Client: My starting design is a nanobody against an MmoB/DmpM family protein from Acinetobacter, with residues numbered sequentially along each chain.

Target: MSQDKHEQDFVGPILGVGEVAEAAEEAVYIDNPDREIRIVKNSGYVRIEARGMCKITVETMADILGREFRLGELERSMPGFAGFVRTGDDEIIFMSSSK

Starting nanobody: QVQLVESGGGLVQAGGSLRLSCAASGITISLYAMAWYRQDPGKQRALVARISRVGLIHYDDSVKGRFTISRDNAKNTVHLQMNSLKPEDTAVYYCNAWSYRLRADYWGQGTQVTVSS

The two are predicted to dock like this:
Amino acid sequence: MSQDKHEQDFVGPILGVGEVAEAAEEAVYIDNPDREIRIVKNSGYVRIEARGMCKITVETMADILGREFRLGELERSMPGFAGFVRTGDDEIIFMSSSK
Amino acid sequence: QVQLVESGGGLVQAGGSLRLSCAASGITISLYAMAWYRQDPGKQRALVARISRVGLIHYDDSVKGRFTISRDNAKNTVHLQMNSLKPEDTAVYYCNAWSYRLRADYWGQGTQVTVSS
């Protein structure tokens, strides 16, 4: 659960493969338009990261999925993450401790 | 005024095919998720197929492999190609346009599909 301090300031969720992860791969570019994005895929998981801060919004996820989406669905698909997390009403934000 | 107008329903023999069309006016469907729902008497509408505005598609398990949803944003239309039809596919089919951002949930009047054995 803790940040990897010897790496760049990339932060974000680790999601199990599936519909939610596929949508989040697209959402991360839309919700973080000015940030460097890094996506690393393994056989069961997708690591979705942005430099410094990674935001995922309900609005973007719902638009991509074409259905109602709640942050609980993301959280249930998320065995881990990099950085520090703040959950709002309609968004989840991962942040670097260097800020 | 927003209108979704379904067409292409009708009577068909089991094993046959139908192509449903939904023509939208008053909205630009490129901003919406589009879907087909069905309704059986006394029940709530149930999702058949959905295509998001970015092209992510979902099918109900009962129609997967037999039905194909598609959208044509340039013509402002959505289609449901229904192949290998079964009597249990008999229902009223509705076109739906949905957007979280626009807080919109529009519905057509429905078109009857009847599949005889």
């Amino acid at each position: 659960m803790s940040q990897d301090k010897h790496e760049q300031d990339f932060v974000g969720p680790i999601l199990g493969v599936g519909e939610v992860a596929e949508a989040a791969e697209e959402a991360v570019y839309i919700d973080n338009p000015d940030r460097e994005i890094r996506i690393v895929k393994n056989s069961g998981y997708v690591r979705i990261e942005a430099r410094g801060m990674c935001k995922i919004t309900v609005e973007t996820m719902a638009d991509i999925l074409g259905r109602e989406f709640r942050l609980g669905e993301l959280e249930r698909s998320m065995p881990g993450f990099a950085g520090f997390v703040r959950t709002g009403d309609d968004e989840i934000i991962f942040m670097s401790s260097s800020k | 005024q927003v209108q979704l107008v379904e067409s292409g329903g009708g009577l068909v023999q089991a094993g046959g095919s139908l192509r449903l069309s939904c023509a939208a006016s008053g909205i630009t469907i490129s901003l919406y998720a589009m879907a087909w729902y069905r309704q059986d008497p006394g029940k709530q509408r149930a999702l058949v197929a959905r295509i998001s505005r970015v092209g992510l598609i979902h099918y109900d398990d009962s129609v997967k492999g037999r039905f194909t949803i598609s959208r044509d944003n340039a013509k402002n239309t959505v289609h449901l190609q229904m192949n290998s039809l079964k009597p249990e596919d008999t229902a009223v089919y509705y076109c739906n346009a949905w957007s979280y951002r626009l807080r919109a949930d529009y519905w057509g009047q429905g078109t009857q599909v009847t599949v005889s054995s």

How does it sit?

Consultant: The structures and binding effects here are all computed, and none is an experimental finding. The nanobody covers a helical stretch of the target, V58 to L65, and the following loop, G66 to E68. In the binder's CDR1, A33 rests on G66. In CDR2, R50 lies against G66 and the like-charged R67, R50 and S52 hydrogen-bond to the target backbone, R53 forms a salt bridge with D63, and V54 and L56 cover I64. In CDR3, W98 spans A62 and the loop, Y100 meets V58, E59 and A62, and R101 pairs with E59.

Client: Give me a call on the binder replacement L56W: keep, cut, or indifferent?

Consultant: Keep; predicted binding improves. Leucine touches the target's E22, I64 and L65. Tryptophan retains those, reaches A23 and E26, and hydrogen-bonds to E26. Its broad ring, with an NH to donate, seems suited to a patch that mixes hydrophobic and acidic residues. The binder's Y100 also gains a hydrogen bond to target D90. This mutant becomes the best design so far.

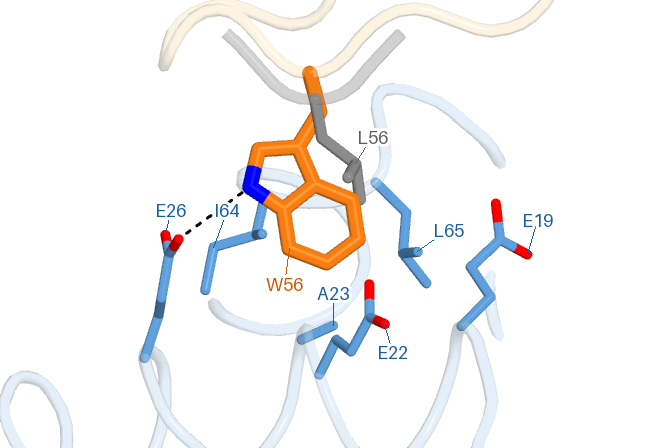
L56W beside target E22, A23, E26, I64 and L65, with the old side chain gray, the new one orange and target residues blue. Here and below, any dashes link polar atoms that lie close in one sampled model; the text counts only contacts that most of the models share.

Client: After S52G and R53Y in CDR2, how well does this binder bind?

Consultant: Probably far less well than before. Serine hydrogen-bonds to the target's I64 backbone and arginine pairs with D63. Glycine has no hydroxyl and tyrosine no positive charge, but the mutant has no reliable pose, so I cannot apportion the loss.

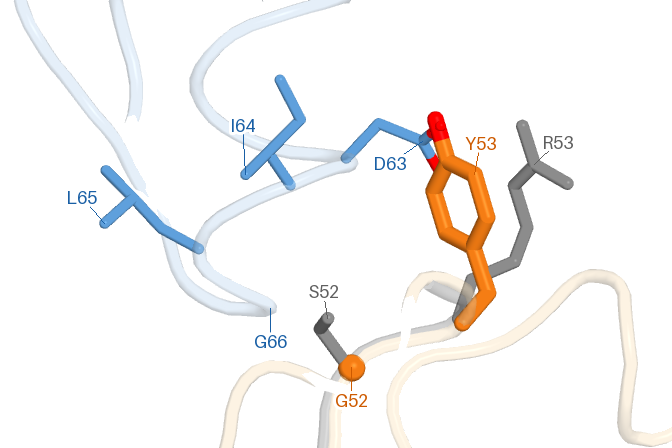
S52G and R53Y laid onto the earlier pose, near target D63 to G66.

Client: Is S52H with W98Y likely to strengthen binding?

Consultant: No, it probably weakens it. Histidine gives up serine's bond to target I64 and lies against I30 and D63. Tyrosine keeps tryptophan's contacts with A62, G66 and R67, trades E68 for D63, and bonds to the R67 backbone. The pose shifts, pulling the binder's A33 and R50 off G66, so the new contacts may come at the cost of the overall fit.

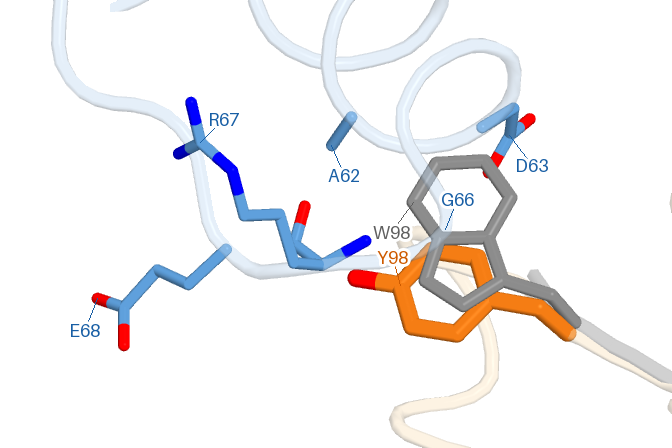
W98Y near target A62, D63 and G66 to E68, with the old binder laid onto the new pose.

Client: Does V54Y with Y100D leave the binder's affinity intact?

Consultant: No, predicted affinity drops sharply, and no convincing pose emerges. Valine sits on the target's I64, while Y100 covers V58, E59 and A62 and bonds to D90. Aspartate could be repelled by E59 and D90, and tyrosine could be too large at 54; this pair cannot separate the two.

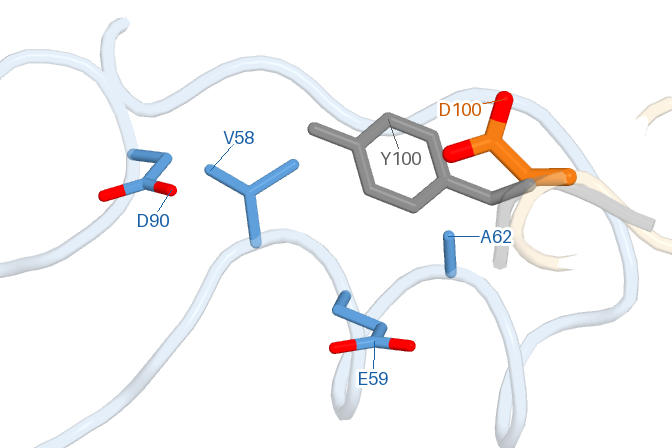
Y100D with target V58, E59, A62 and D90.

Client: Can you tell me whether W56L with H58Y damages the interface?

Consultant: Yes, binding likely suffers badly. Leucine here touches only the target's I64, losing tryptophan's hold on E22, A23, E26 and L65, and the bond from binder Y100 to D90 goes too. Binder position 58 makes no lasting contact with either side chain, which points toward 56 without proving it.

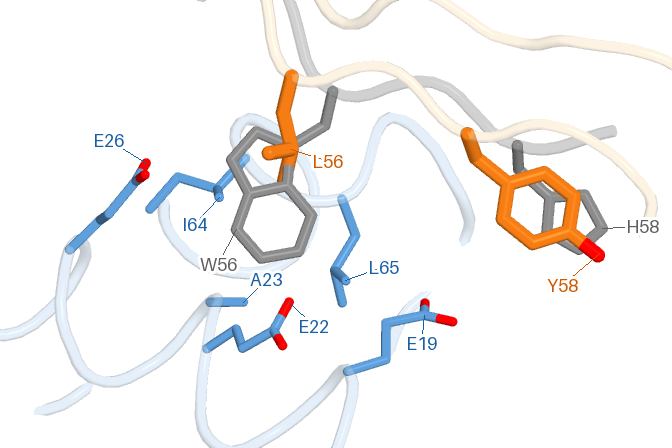
W56L and H58Y, with target E22, A23, E26, I64 and L65.

Client: Does W56I bring stronger binding than the best design so far?

Consultant: No, modelled binding weakens greatly. Of tryptophan's five target partners, isoleucine keeps only I64, and the binder's Y100 loses V58 and D90. Hydrophobicity alone seems insufficient: isoleucine has neither the reach nor a hydrogen-bond donor for E26.

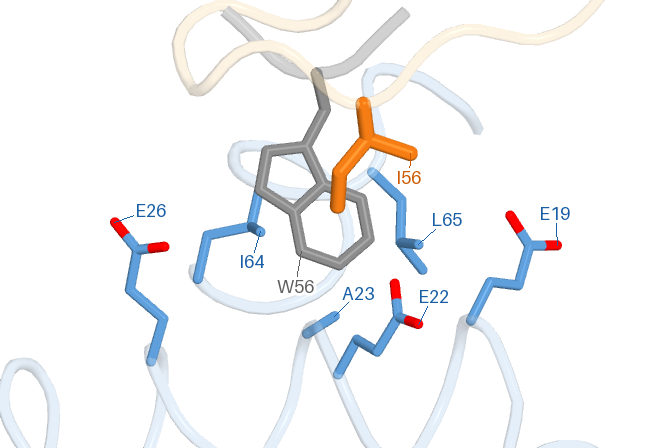
W56I facing target E22, A23, E26, I64 and L65.

Client: What is your call on A33V with R53Y: keep, cut, or indifferent?

Consultant: Cut; predicted binding is much worse. Alanine fits against the target's G66, where a branched valine might crowd the backbone, and tyrosine cannot reproduce arginine's salt bridge to D63. With no dependable pose, both explanations remain guesses.

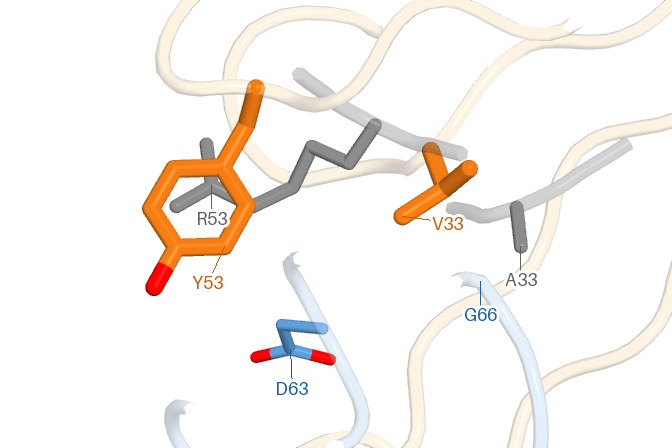
A33V and R53Y with target D63 and G66.

Client: After R101P in CDR3, how well does it bind?

Consultant: Probably much less well. Arginine lies against the target's E59, whereas proline only grazes it. Farther away, the binder's W56 loses E22 and A23, and Y100 loses its bond to D90. Proline removes a positive charge beside an acidic surface and restricts the backbone, which may unsettle the wider interface.

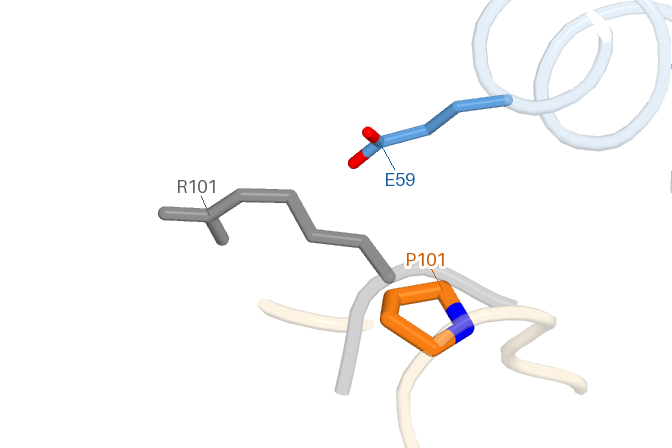
R101P beside target E59.

Client: Are A33V and V54Q together likely to strengthen binding?

Consultant: No, they probably weaken it considerably. Position 33 moves from the target's G66 to D63, and 54 from I64 to I30. The binder's S52 loses its backbone bond and R50 leaves R67. The larger side chains appear to displace the binder, though neither can be singled out.

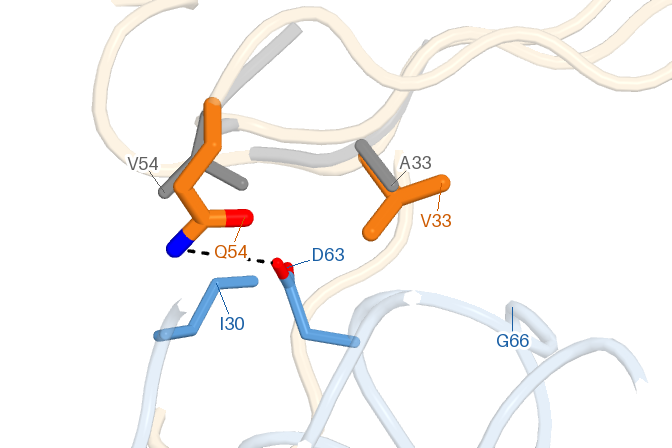
A33V and V54Q near target I30, D63 and G66, with the old binder laid onto the new pose.

Client: Does affinity stay intact with W56L and W98Q?

Consultant: No, it is predicted to fall steeply, and the placement becomes uncertain. This removes two broad rings, one from the target's patch between E26 and I64, the other from A62 and the G66 to E68 loop. Leucine and glutamine presumably cover too little, but the cost of W98Q alone is unknown.

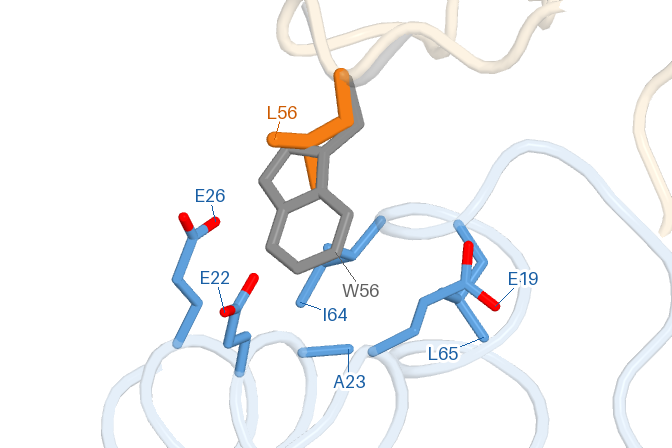
W56L laid onto the earlier pose, near target E22, A23, E26, I64 and L65.

Client: Would R50Y damage the interface?

Consultant: Yes, binding likely suffers severely. Arginine lies along the target's G66 and R67, despite the nearby positive charge. Tyrosine removes that like-charge pairing, yet yields no trustworthy pose. A rigid ring may fit this loop less well than a long, flexible chain.

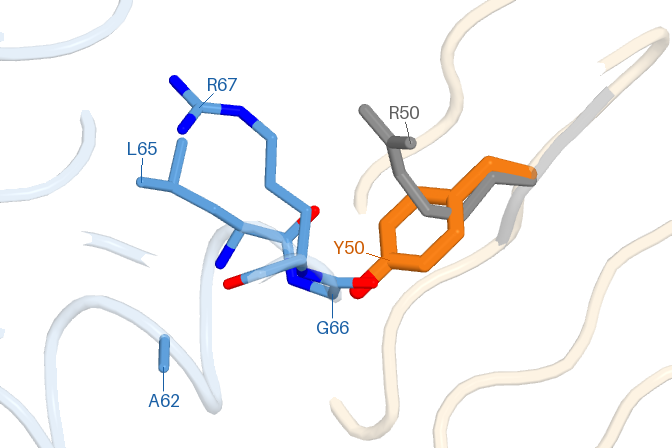
R50Y laid onto the earlier pose, near target A62 and L65 to R67.

Client: Does W56L with R103G bind more strongly than the best design so far?

Consultant: No, computed binding is far weaker. Leucine holds the target's E22, I64 and L65 but loses A23 and E26, and binder Y100 again loses D90. Position 103 in CDR3 has no steady target contact before or after, so the missing tryptophan is the more visible cause, although glycine might also loosen the loop.

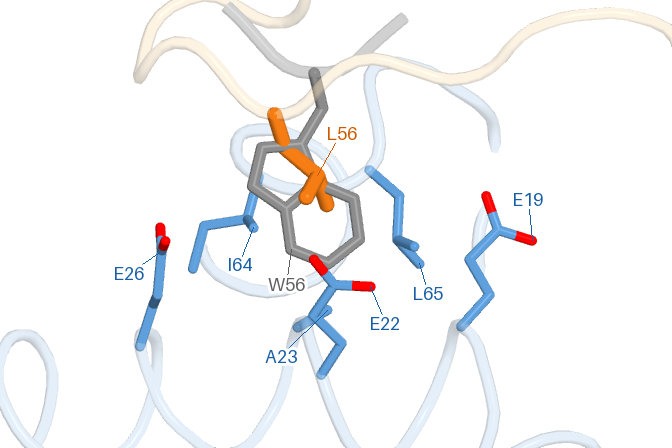
W56L with target E22, A23, E26, I64 and L65.

Client: Keep, cut, or indifferent on R50N?

Consultant: Cut; predicted binding worsens greatly, again without a credible pose. Asparagine may be too short to replace arginine along the target's G66 and R67. With both neutral replacements losing, arginine's fit seems to outweigh any repulsion from R67.

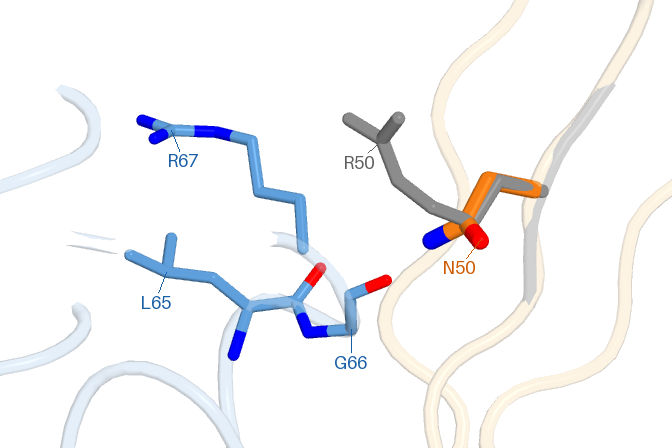
R50N laid onto the earlier pose, near target L65, G66 and R67.

Client: After R53T, how well does it bind?

Consultant: Probably better than before. Arginine's salt bridge to the target's D63 gives way to a hydrogen bond with the D63 backbone, and the binder's R101 takes up a salt bridge with that aspartate. A shorter residue at 53 may leave room for R101, so D63 still has a positive partner. This is now the best design so far, carrying L56W and R53T.

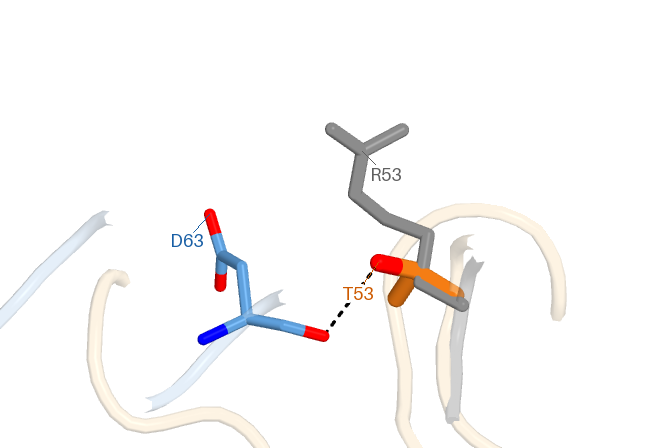
R53T beside target D63.

Client: Is Y100R likely to strengthen binding?

Consultant: No, it is probably neutral. Arginine keeps the target's V58 and A62, loses tyrosine's contact with E59, and forms salt bridges with E68 and D90, the latter replacing a hydrogen bond. Exposed charge pairs may barely repay the cost of shedding water. Tyrosine stays for now.

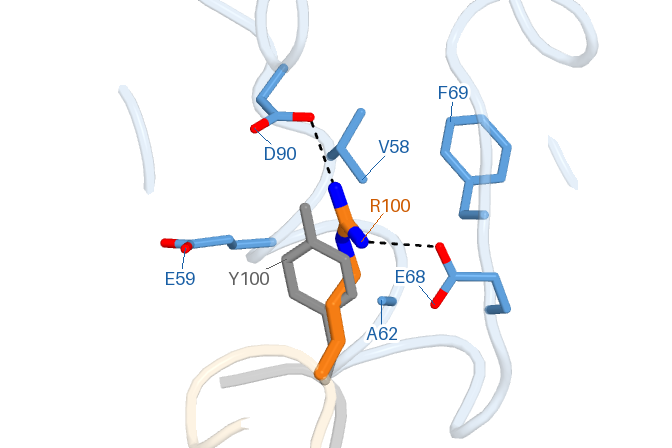
Y100R among target V58, E59, A62, E68 and D90.

Client: Do V54Y and W56I leave affinity intact?

Consultant: No, expected affinity drops heavily. Tyrosine keeps valine's contact with target I64 and adds I30, but isoleucine retains only I64 from tryptophan's patch. The binder's T53 loses its bond to D63, while the backbones of Y100 and R101 gain bonds to it. W56I alone was already costly, so this says little about tyrosine.

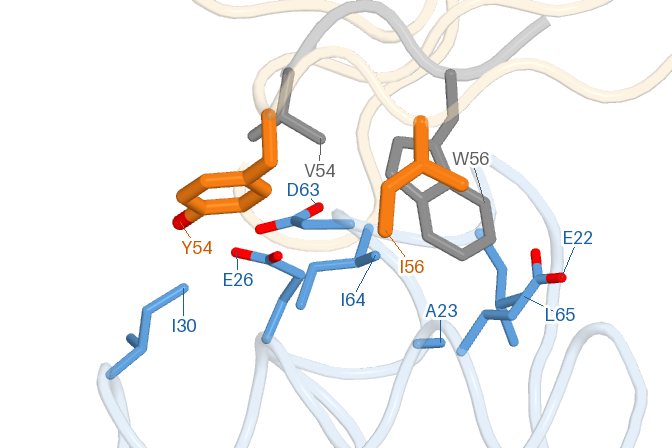
V54Y and W56I with target E22, E26, I30, D63, I64 and L65.

Client: Can you tell me whether T53V with Y100L damages the interface?

Consultant: No, it likely benefits binding. Valine rests against the target's D63 and bonds to it backbone to backbone, which needs no threonine hydroxyl. Leucine keeps V58 and A62 while giving up tyrosine's E59 and D90 contacts, and binder R101 gains a hydrogen bond to T60. Compact hydrophobic side chains seem to suit both spots, though I cannot credit either alone. Both carry forward into the best design so far.

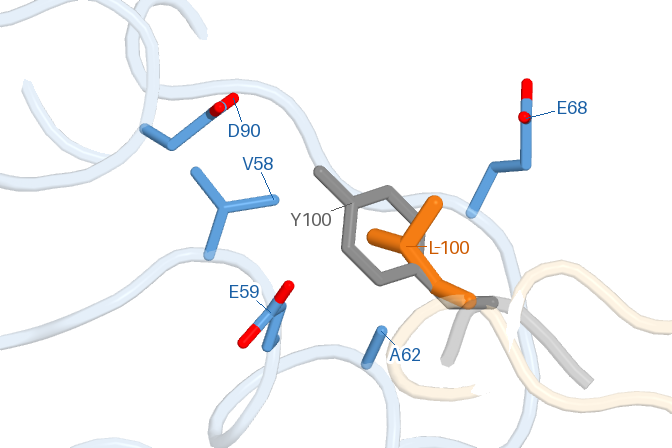
Y100L with target V58, E59, A62, E68 and D90.

Client: Does V54Y by itself bring stronger binding than that design?

Consultant: No, predicted binding weakens drastically. Valine sits on the target's I64, and with tyrosine no pose is convincing. This isolates a replacement previously seen only in pairs, and suggests the site poorly accommodates a large ring.

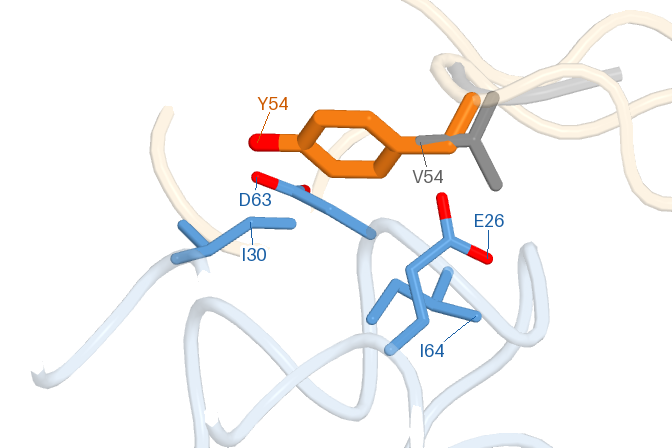
V54Y with target E26, I30, D63 and I64.

Client: And your call on V53T with V54Y: keep, cut, or indifferent?

Consultant: Cut; modelled binding is far worse, with no reliable placement. The two valines cover the target's D63 and I64. Threonine served well at 53 earlier, while V54Y alone causes a large loss, so tyrosine is the likelier cause.

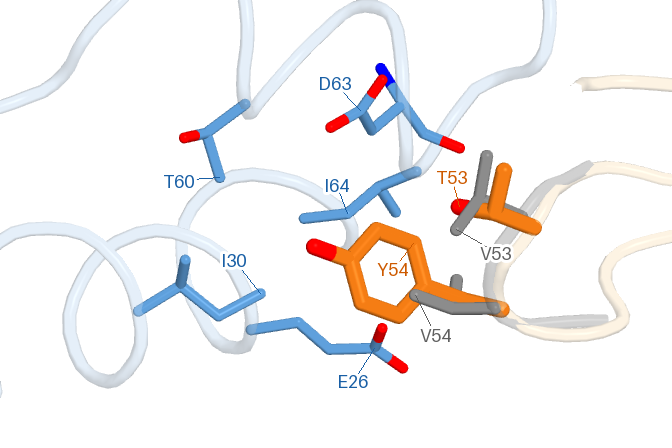
V53T and V54Y laid onto the earlier pose, near target E26, I30, T60, D63 and I64.

Client: Which design is best overall?

Consultant: The one carrying R53V, L56W and Y100L relative to the start. It is predicted to bind far better than the starting nanobody, with a confidently modelled interface.

Final nanobody: QVQLVESGGGLVQAGGSLRLSCAASGITISLYAMAWYRQDPGKQRALVARISVVGWIHYDDSVKGRFTISRDNAKNTVHLQMNSLKPEDTAVYYCNAWSLRLRADYWGQGTQVTVSS

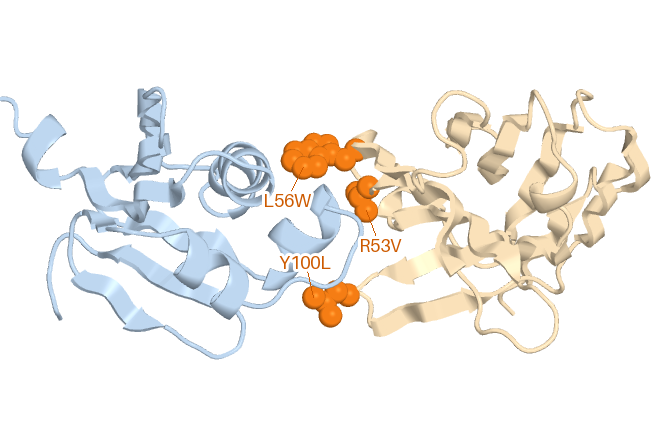
The final complex, with the target pale blue, the binder pale orange and the side chains that differ from the start as orange spheres.

Client: What does this target want from a binder?

Consultant: The predictions favor tryptophan at binder position 56, bridging the target's E22, A23 and E26 to I64 and L65. They favor arginine at 50 along G66 and R67, and arginine at 101 to engage E59, T60 and D63. Compact residues suit 53 and 54: valine or threonine against the D63 backbone, and valine on I64. Position 100 is more tolerant, with leucine, tyrosine and arginine all covering V58 and A62. A33, S52 and W98 seem worth retaining, although they were changed only in pairs.

The predictions argue against shrinking 56, putting tyrosine at 54, proline at 101, or tyrosine or asparagine at 50. Less certainly, they discourage tyrosine at 53 and an acid at 100. On this acidic surface, close fit appears to matter more than adding salt bridges.